Scientist: What stands out on this target's surface is an exposed tryptophan, with a histidine on one side and a lysine on the other. What does a nanobody need in order to sit on it?

Colleague: The target is the bacillithiol system redox-active protein YtxJ from Bacillaceae, and the sequence may be only one domain of it. Everything here, structures and changes in binding alike, comes from a structure prediction model and not from the bench.

Scientist: These are the two chains, each numbered straight along its sequence.
Target: MKKIESKEQLTELYKQNEPFFLMKNSTTCPISSEAFNEMESYADSNPAYPVYYLNVQELRDVSHEIAEDLNVKHESPQVLFINKEEVVWNASHWKVTKKNAEKATTQL
Starting nanobody: EVQLQASGGGLVQAGGSLRLSCAASRSISSLQSMGWYRQAPGKQRELVASIFSDGDTYYPDSVKGRFAISRDNAENTVYLQMNSLKPEDTAVYYCNTLDEDDDNFWGQGTQVTVSS

The two are predicted to dock like this:
């Protein structure tokens, strides 16, 4: 996965108008550790769309802005599938899996 | 900031049951999760159960089917029902919460001892 380290990097992704996955990762939650490994495995499998992550402890304001701007409840771990600044699919906690991410792409 | 008080530990025979309680100093309905961890002497702290704001739960295989986490939002309390206890469940049990800002808070431990 590619790390998002600033709001500017996220803003550039929105401008590209390409669908992408964004994972909100927690560095302190064991379930987030397992979810991270699932999404790393997905990203390594040549996915149809790029896969990004941020650490919520590093980007708290950005994490909450995403929830407000895209009208989705903030959770961690959480993965969002974003197309044209709209969340078209999301999953949280143990539902963050490679299988579920693969399935989400069939809904475009 | 969240203060957590764990209680309900004790000595029980193998096959017995205990119920742990974790009272929070604030409303728990908006916390992302609450959970229980345990630490036996010489071992790392391990997750035992989590309950999330939507009511979903998570258990590792070592306790799945034996332990049940629940919450009472009116009492700001989370419970861990432990059934079919084994000597290997002997540990200090800690409750934990993840707040809206992704900060973790820990309670003091409560000792659970399961005799053979």
């Amino acid at each position: 996965m590619k790390k998002i380290e600033s709001k500017e990097q996220l803003t550039e992704l929105y401008k590209q108008n390409e669908p992408f996955f964004l994972m909100k990762n927690s560095t302190t939650c064991p379930i987030s550790s397992e979810a991270f490994n699932e999404m790393e495995s997905y990203a390594d499998s040549n996915p149809a769309y790029p896969v990004y992550y941020l650490n919520v402890q590093e980007l708290r304001d950005v994490s909450h802005e995403i929830a407000e701007d895209l009208n989705v409840k903030h959770e961690s771990p959480q993965v969002l599938f974003i197309n044209k600044e709209e969340v078209v699919w999301n999953a949280s906690h143990w539902k963050v899996t490679k299988k579920n991410a693969e399935k989400a792409t069939t809904q475009l | 900031e969240v203060q957590l008080q764990a209680s309900g530990g004790g000595l029980v025979q193998a096959g017995g049951s205990l119920r742990l309680s974790c009272a929070a100093s604030r409303s728990i309905s908006s916390l992302q999760s609450m959970g229980w961890y345990r630490q036996a002497p010489g071992k790392q702290r391990e997750l035992v159960a989590s309950i999330f704001s939507d009511g979903d739960t998570y258990y590792p295989d070592s306790v799945k089917g034996r332990f049940a986490i629940s919450r009472d939002n009116a009492e700001n309390t989370v419970y861990l029902q432990m059934n079919s206890l084994k000597p290997e469940d002997t540990a200090v049990y800690y409750c934990n919460t993840l707040d809206e800002d992704d900060d973790n808070f820990w309670g003091q431990g409560t000792q659970v001892t399961v005799s053979s």
The tryptophan is then W94, between H93 and K95. The first edit is F52H, in CDR2. What does it do?

Colleague: Predicted affinity is much higher, so F52H joins the working design. The nanobody's F52 rests on target I31, H93 and W94. H52 gives up I31 and W94, stays against H93 and hydrogen-bonds to E75. Nearby, the binder's Q32 now touches E75 and H93, though S53 and N104 lose hydrogen bonds to K73 and T28. Probably a polar ring suits this mixed, partly charged patch better than a purely greasy one.

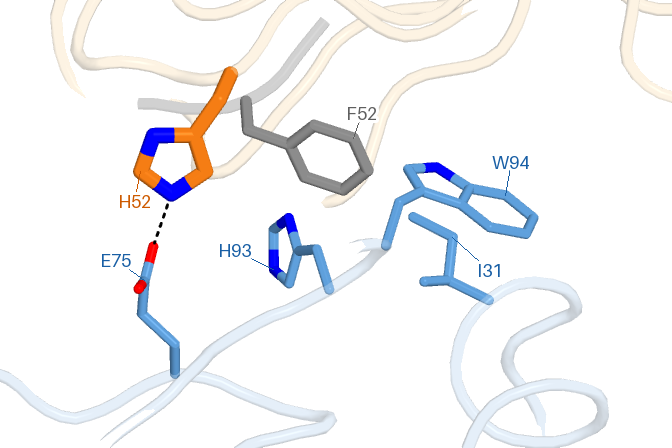
F52H in close-up, with the old side chain gray, the new one orange and target residues I31, E75, H93 and W94 blue. The close-ups each come from a single predicted structure, whose polar contacts are dashed; the text goes by what most predictions agree on, which may be fewer bonds.

Scientist: Next is a double variant, D56G+Y58L, also in CDR2.

Colleague: This one is far less likely to bind, by the model, and the working design stays as it is. Before the edits, D56 forms a salt bridge with target K95 and Y58 lies against W94. Afterwards the model can't place either new residue reliably. Losing a charge partner and an aromatic ring together may be the reason, but the pair doesn't show which loss matters more.

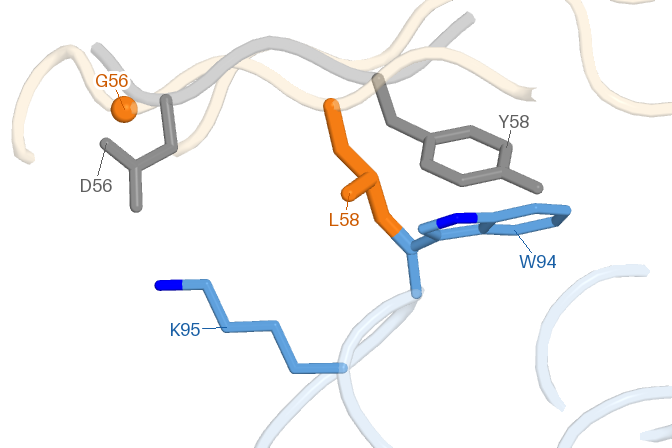
D56G+Y58L in close-up, with target residues W94 and K95.

Scientist: And Q32S, in CDR1?

Colleague: It brings a large predicted loss and is not kept. Q32 touches E75 and H93 on the target, and its side chain hydrogen-bonds to H93 and to the backbone of S76. With serine, the model finds no dependable placement. Serine is also polar, so the likely problem is its shorter reach.

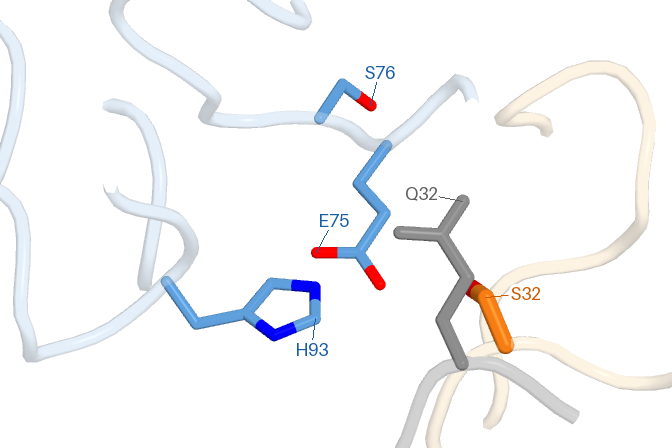
Q32S in close-up, with target residues E75, S76 and H93.

Scientist: Back to CDR2 for Y58H. How does that variant do?

Colleague: It is expected to enhance affinity, clearly though not dramatically, and H58 enters the working design. The listed contact is the same before and after: the side chain at 58 lies against target W94. Contacts alone therefore don't explain the gain. Histidine does keep an aromatic ring there, in a smaller and more polar form, which may suit the spot.

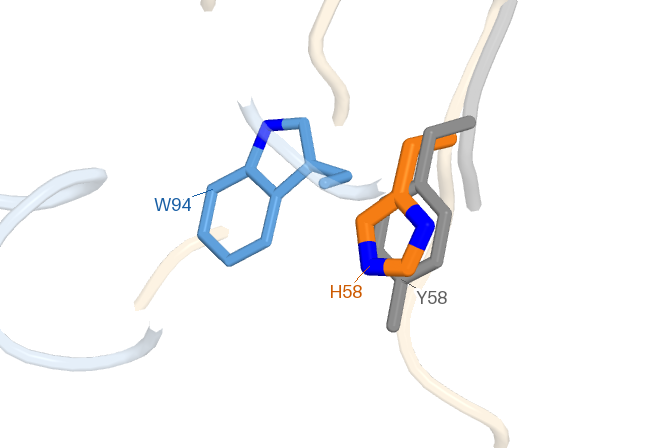
Y58H in close-up, with target residue W94.

Scientist: What about D101F, in CDR3?

Colleague: Predicted affinity is essentially unchanged, so the edit is not carried forward. Residue 101 reaches target R60 through its own backbone, and that hydrogen bond is there with either side chain. This presumably is why swapping an acid for a large aromatic matters so little.

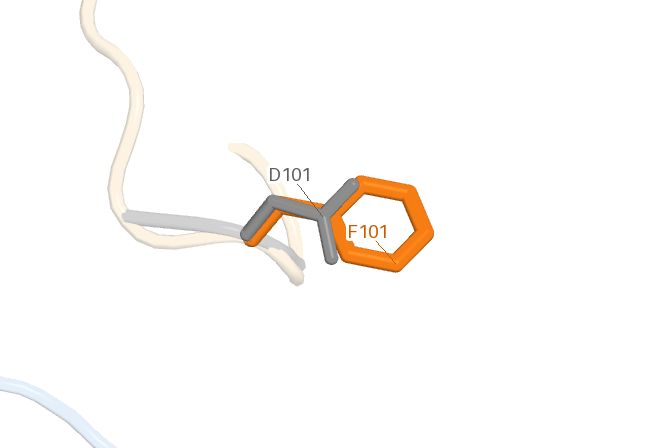
D101F in close-up; no target residue is close enough to be drawn.

Scientist: H52F puts phenylalanine back at 52, now alongside H58. Does the changed setting alter the result?

Colleague: No, predicted affinity is much lower and H52 stays. F52 touches H93 and W94 but has no hydrogen bond to E75. Elsewhere, S50 comes away from W94 and D102 loses its salt bridge with R60. A likely reason is that phenylalanine can't replace the polar link to E75.

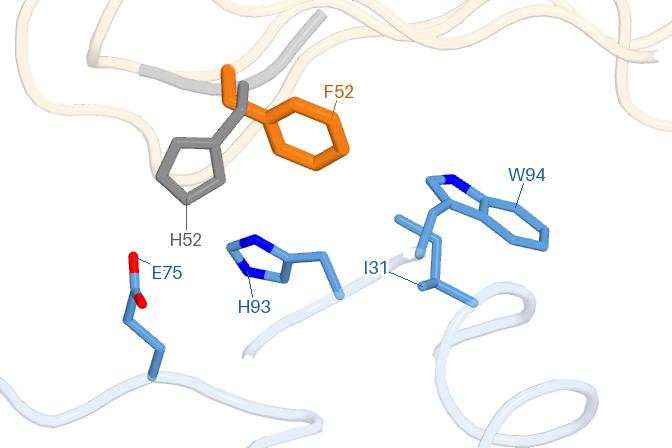
H52F in close-up, with target residues I31, E75, H93 and W94.

Scientist: S50V is next, again in CDR2.

Colleague: Here there is a plain predicted loss, and S50 remains. Serine touches W94 and hydrogen-bonds to it. Valine keeps the touch and adds I31, but the hydrogen bond goes. The binder's L47 also leaves W94, L98 leaves C29, and D102 loses its salt bridge with R60. The extra greasy contact apparently doesn't pay for the lost polar ones.

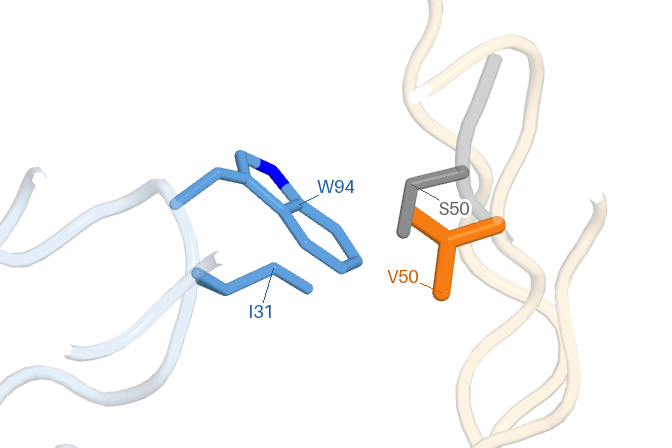
S50V in close-up, with target residues I31 and W94.

Scientist: Then S50I, one carbon larger than valine?

Colleague: The model expects it to reduce affinity strongly, so it is set aside too. I50 meets I31 and W94 just as valine does, and loses the same hydrogen bond to W94. The same neighbors, L47, L98 and D102, lose contacts, although N104 regains a hydrogen bond to T28. Added bulk without polarity seems to be the trouble at 50.

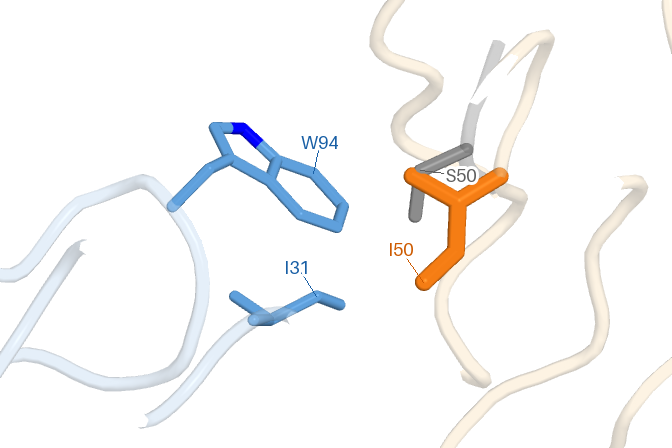
S50I in close-up, with target residues I31 and W94.

Scientist: S33F, in CDR1?

Colleague: That variant is much less likely to bind, by the model, and S33 stays. Serine sits only at the edge of I31 and H93. Phenylalanine presses on both and on C29, yet H52 loses its contact with H93 and N104 its contact with C29. The large ring probably crowds out neighbors that were already well placed.

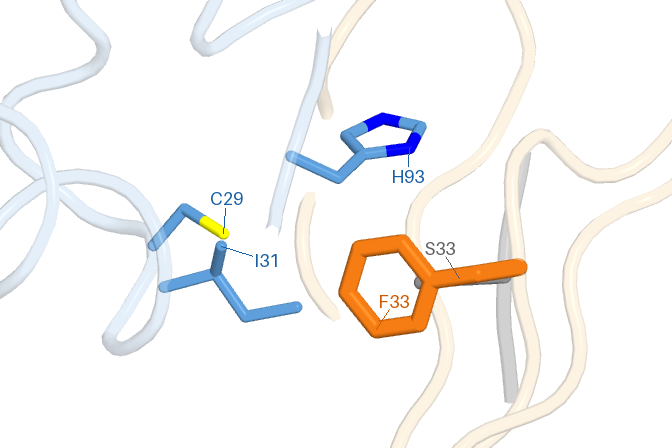
S33F in close-up, with target residues C29, I31 and H93.

Scientist: Q32S comes up again, this time with H58 in the working design.

Colleague: The predicted loss is again large, and Q32 is kept. Now the serine can be placed, but it just grazes E75 and H93 and makes neither of glutamine's hydrogen bonds. S50, D102 and N104 also lose contacts with W94, R60 and C29. That fits the earlier inference that serine is too short here.

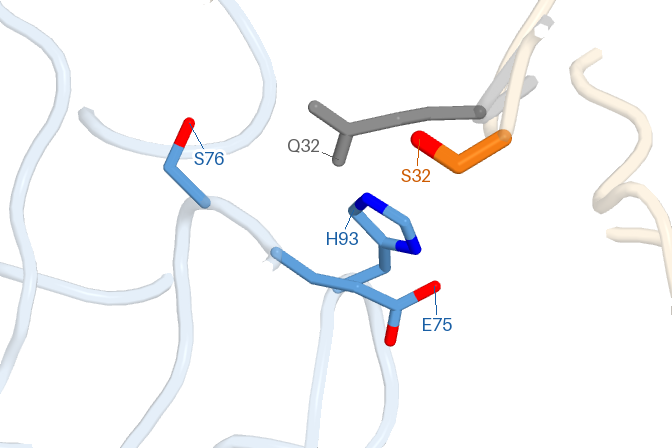
Q32S on the later working design, with target residues E75, S76 and H93.

Scientist: H52Y offers a ring and a hydroxyl together. How does it fare?

Colleague: Predicted affinity falls a long way, and H52 holds its place. Y52 covers I31, H93 and W94 and hydrogen-bonds to W94, but the bond to E75 is gone. Q32 loses its hydrogen bond to H93, and S50 lets go of W94. As with phenylalanine, more aromatic surface doesn't seem to make up for losing E75.

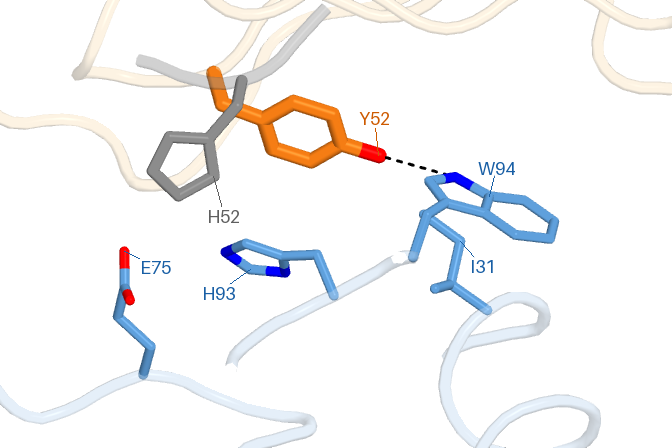
H52Y in close-up, with target residues I31, E75, H93 and W94.

Scientist: Now two edits in different loops, S33G+D102R, in CDR1 and CDR3.

Colleague: A severe predicted loss; neither edit is kept. S33 has only marginal contact with the target. D102 does much more: it touches V56 and H74, hydrogen-bonds to H74 and S76, and pairs with R60 in a salt bridge. The model has no trustworthy placement for the new residues. Putting a positive charge opposite R60 is a plausible cause, but the pair can't settle it.

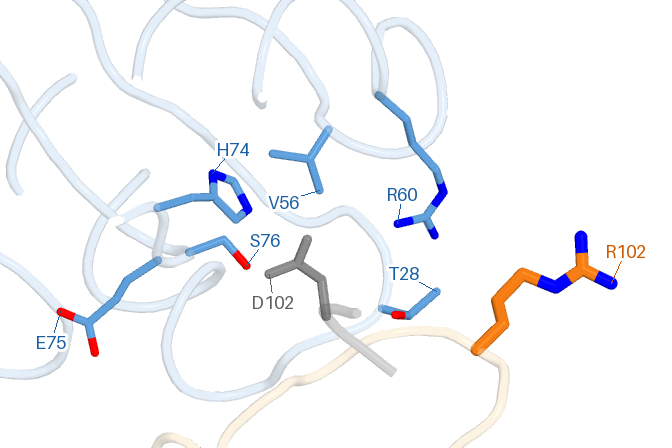
D102R from the double variant, laid onto the earlier design's pose, with target residues T28, V56, R60, H74, E75 and S76.

Scientist: Another pair, S53R+N104I, in CDR2 and CDR3?

Colleague: Predicted affinity is higher, and both edits enter the working design. S53 hardly meets K73. R53 lies against K73 despite the matching charge, and forms a salt bridge with E75. N104 gives up its hydrogen bond to the backbone of T28, while I104 still rests on C29. W106 also leaves P30. The new salt bridge may help, but the two edits' shares can't be separated.

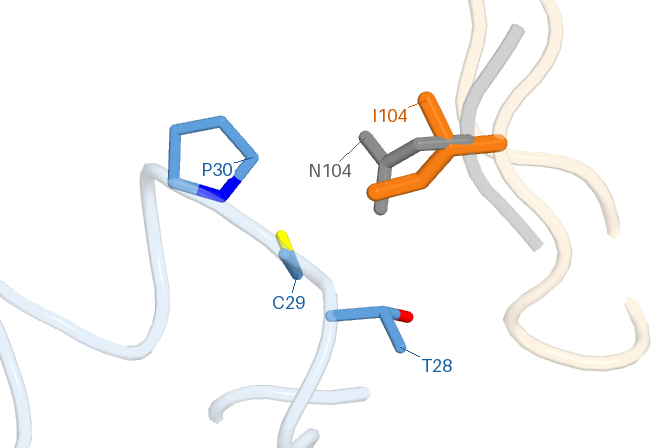
N104I from the double variant, with target residues T28, C29 and P30.

Scientist: L98E, in CDR3, swaps a greasy residue for an acid. What happens?

Colleague: A predicted gain follows, and E98 is carried forward. L98 has only weak contact with C29, S76 and H93. E98 hydrogen-bonds to S76 and H93. The likely reason is that a polar side chain can use these polar neighbors where leucine can't.

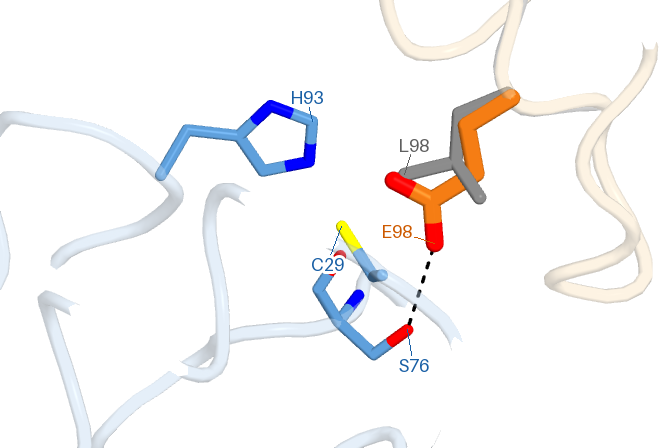
L98E in close-up, with target residues C29, S76 and H93.

Scientist: H52R returns to position 52 with a positive charge.

Colleague: It is expected to reduce affinity sharply, so H52 stays. That is not obvious from the contacts: R52 forms a salt bridge with E75, and touches and hydrogen-bonds to H93. It also lies near K95, another positive charge, and that repulsion may contribute. Evidently, reaching E75 is not enough by itself.

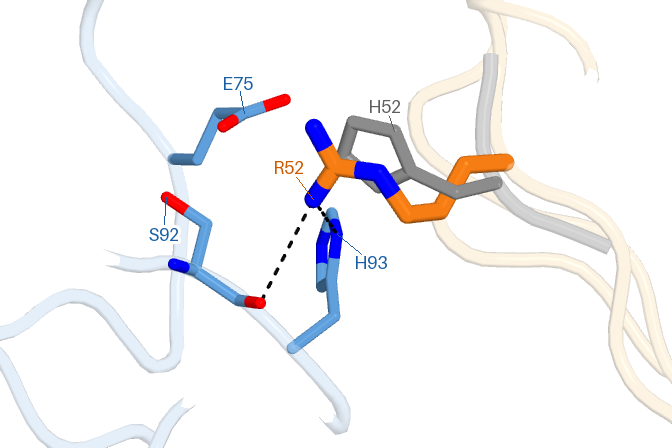
H52R in close-up, with target residues E75, S92 and H93.

Scientist: D101F again, on the updated working design?

Colleague: Still no real change in predicted affinity, and D101 stays. The backbone hydrogen bond to R60 survives once more, consistent with a side chain that adds little.

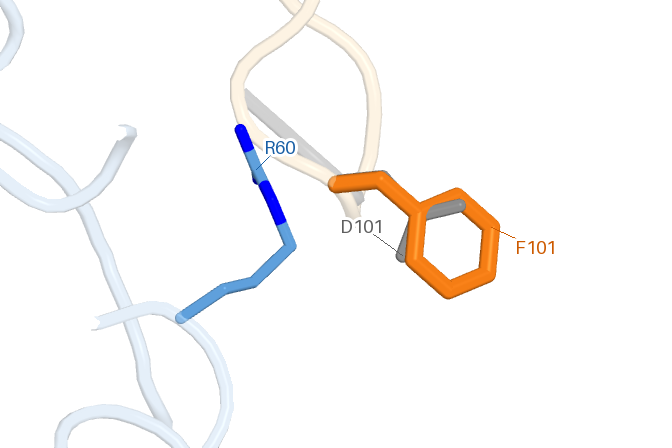
D101F on the later working design, with target residue R60.

Scientist: And M34V, in CDR1?

Colleague: The model sees about equal affinity, so the edit isn't adopted. Neither side chain has a steady contact with the target, which probably explains the flat result. I104 does gain a contact with T28, with no visible benefit.

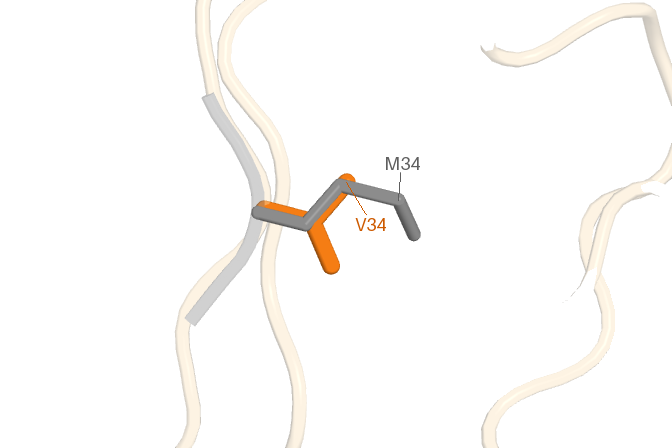
M34V in close-up; no target residue is close enough to be drawn.

Scientist: So which design comes out best overall?

Colleague: The one carrying F52H+S53R+Y58H+L98E+N104I, with predicted affinity far above the start.
Best design: EVQLQASGGGLVQAGGSLRLSCAASRSISSLQSMGWYRQAPGKQRELVASIHRDGDTHYPDSVKGRFAISRDNAENTVYLQMNSLKPEDTAVYYCNTEDEDDDIFWGQGTQVTVSS

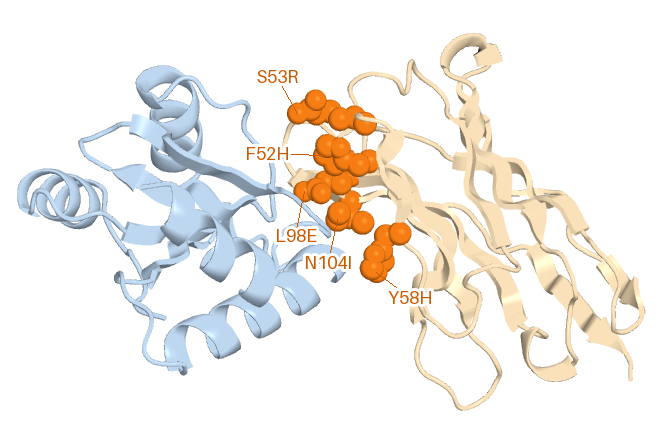
The whole final complex, target pale blue and binder pale orange, with side chains that differ from the start as orange spheres.

Scientist: What, then, does this target want from a binder?

Colleague: The predictions favor a polar, well-fitted surface around W94, H93 and E75. Position 52 wants histidine: phenylalanine, tyrosine and arginine all fall well short. Position 32 wants glutamine's reach, and 50 a small polar residue that can hydrogen-bond to W94. At 58, a histidine ring against W94 beats tyrosine, and at 98 glutamate suits S76 and H93.

Scientist: And the less certain positions?

Colleague: Acids at 56 and 102 look valuable opposite K95 and R60, but each was changed only alongside another edit. Arginine at 53, facing E75, and isoleucine at 104, on C29, are supported only as a pair. Side chains at 101 and 34 appear to matter little in the swaps tried.

Scientist: What should a designer avoid?

Colleague: By these predictions, bulky greasy residues at 33 and 50, and positive charge at 52. More contact is not automatically better: several variants touch more of the target and are still predicted to bind less well.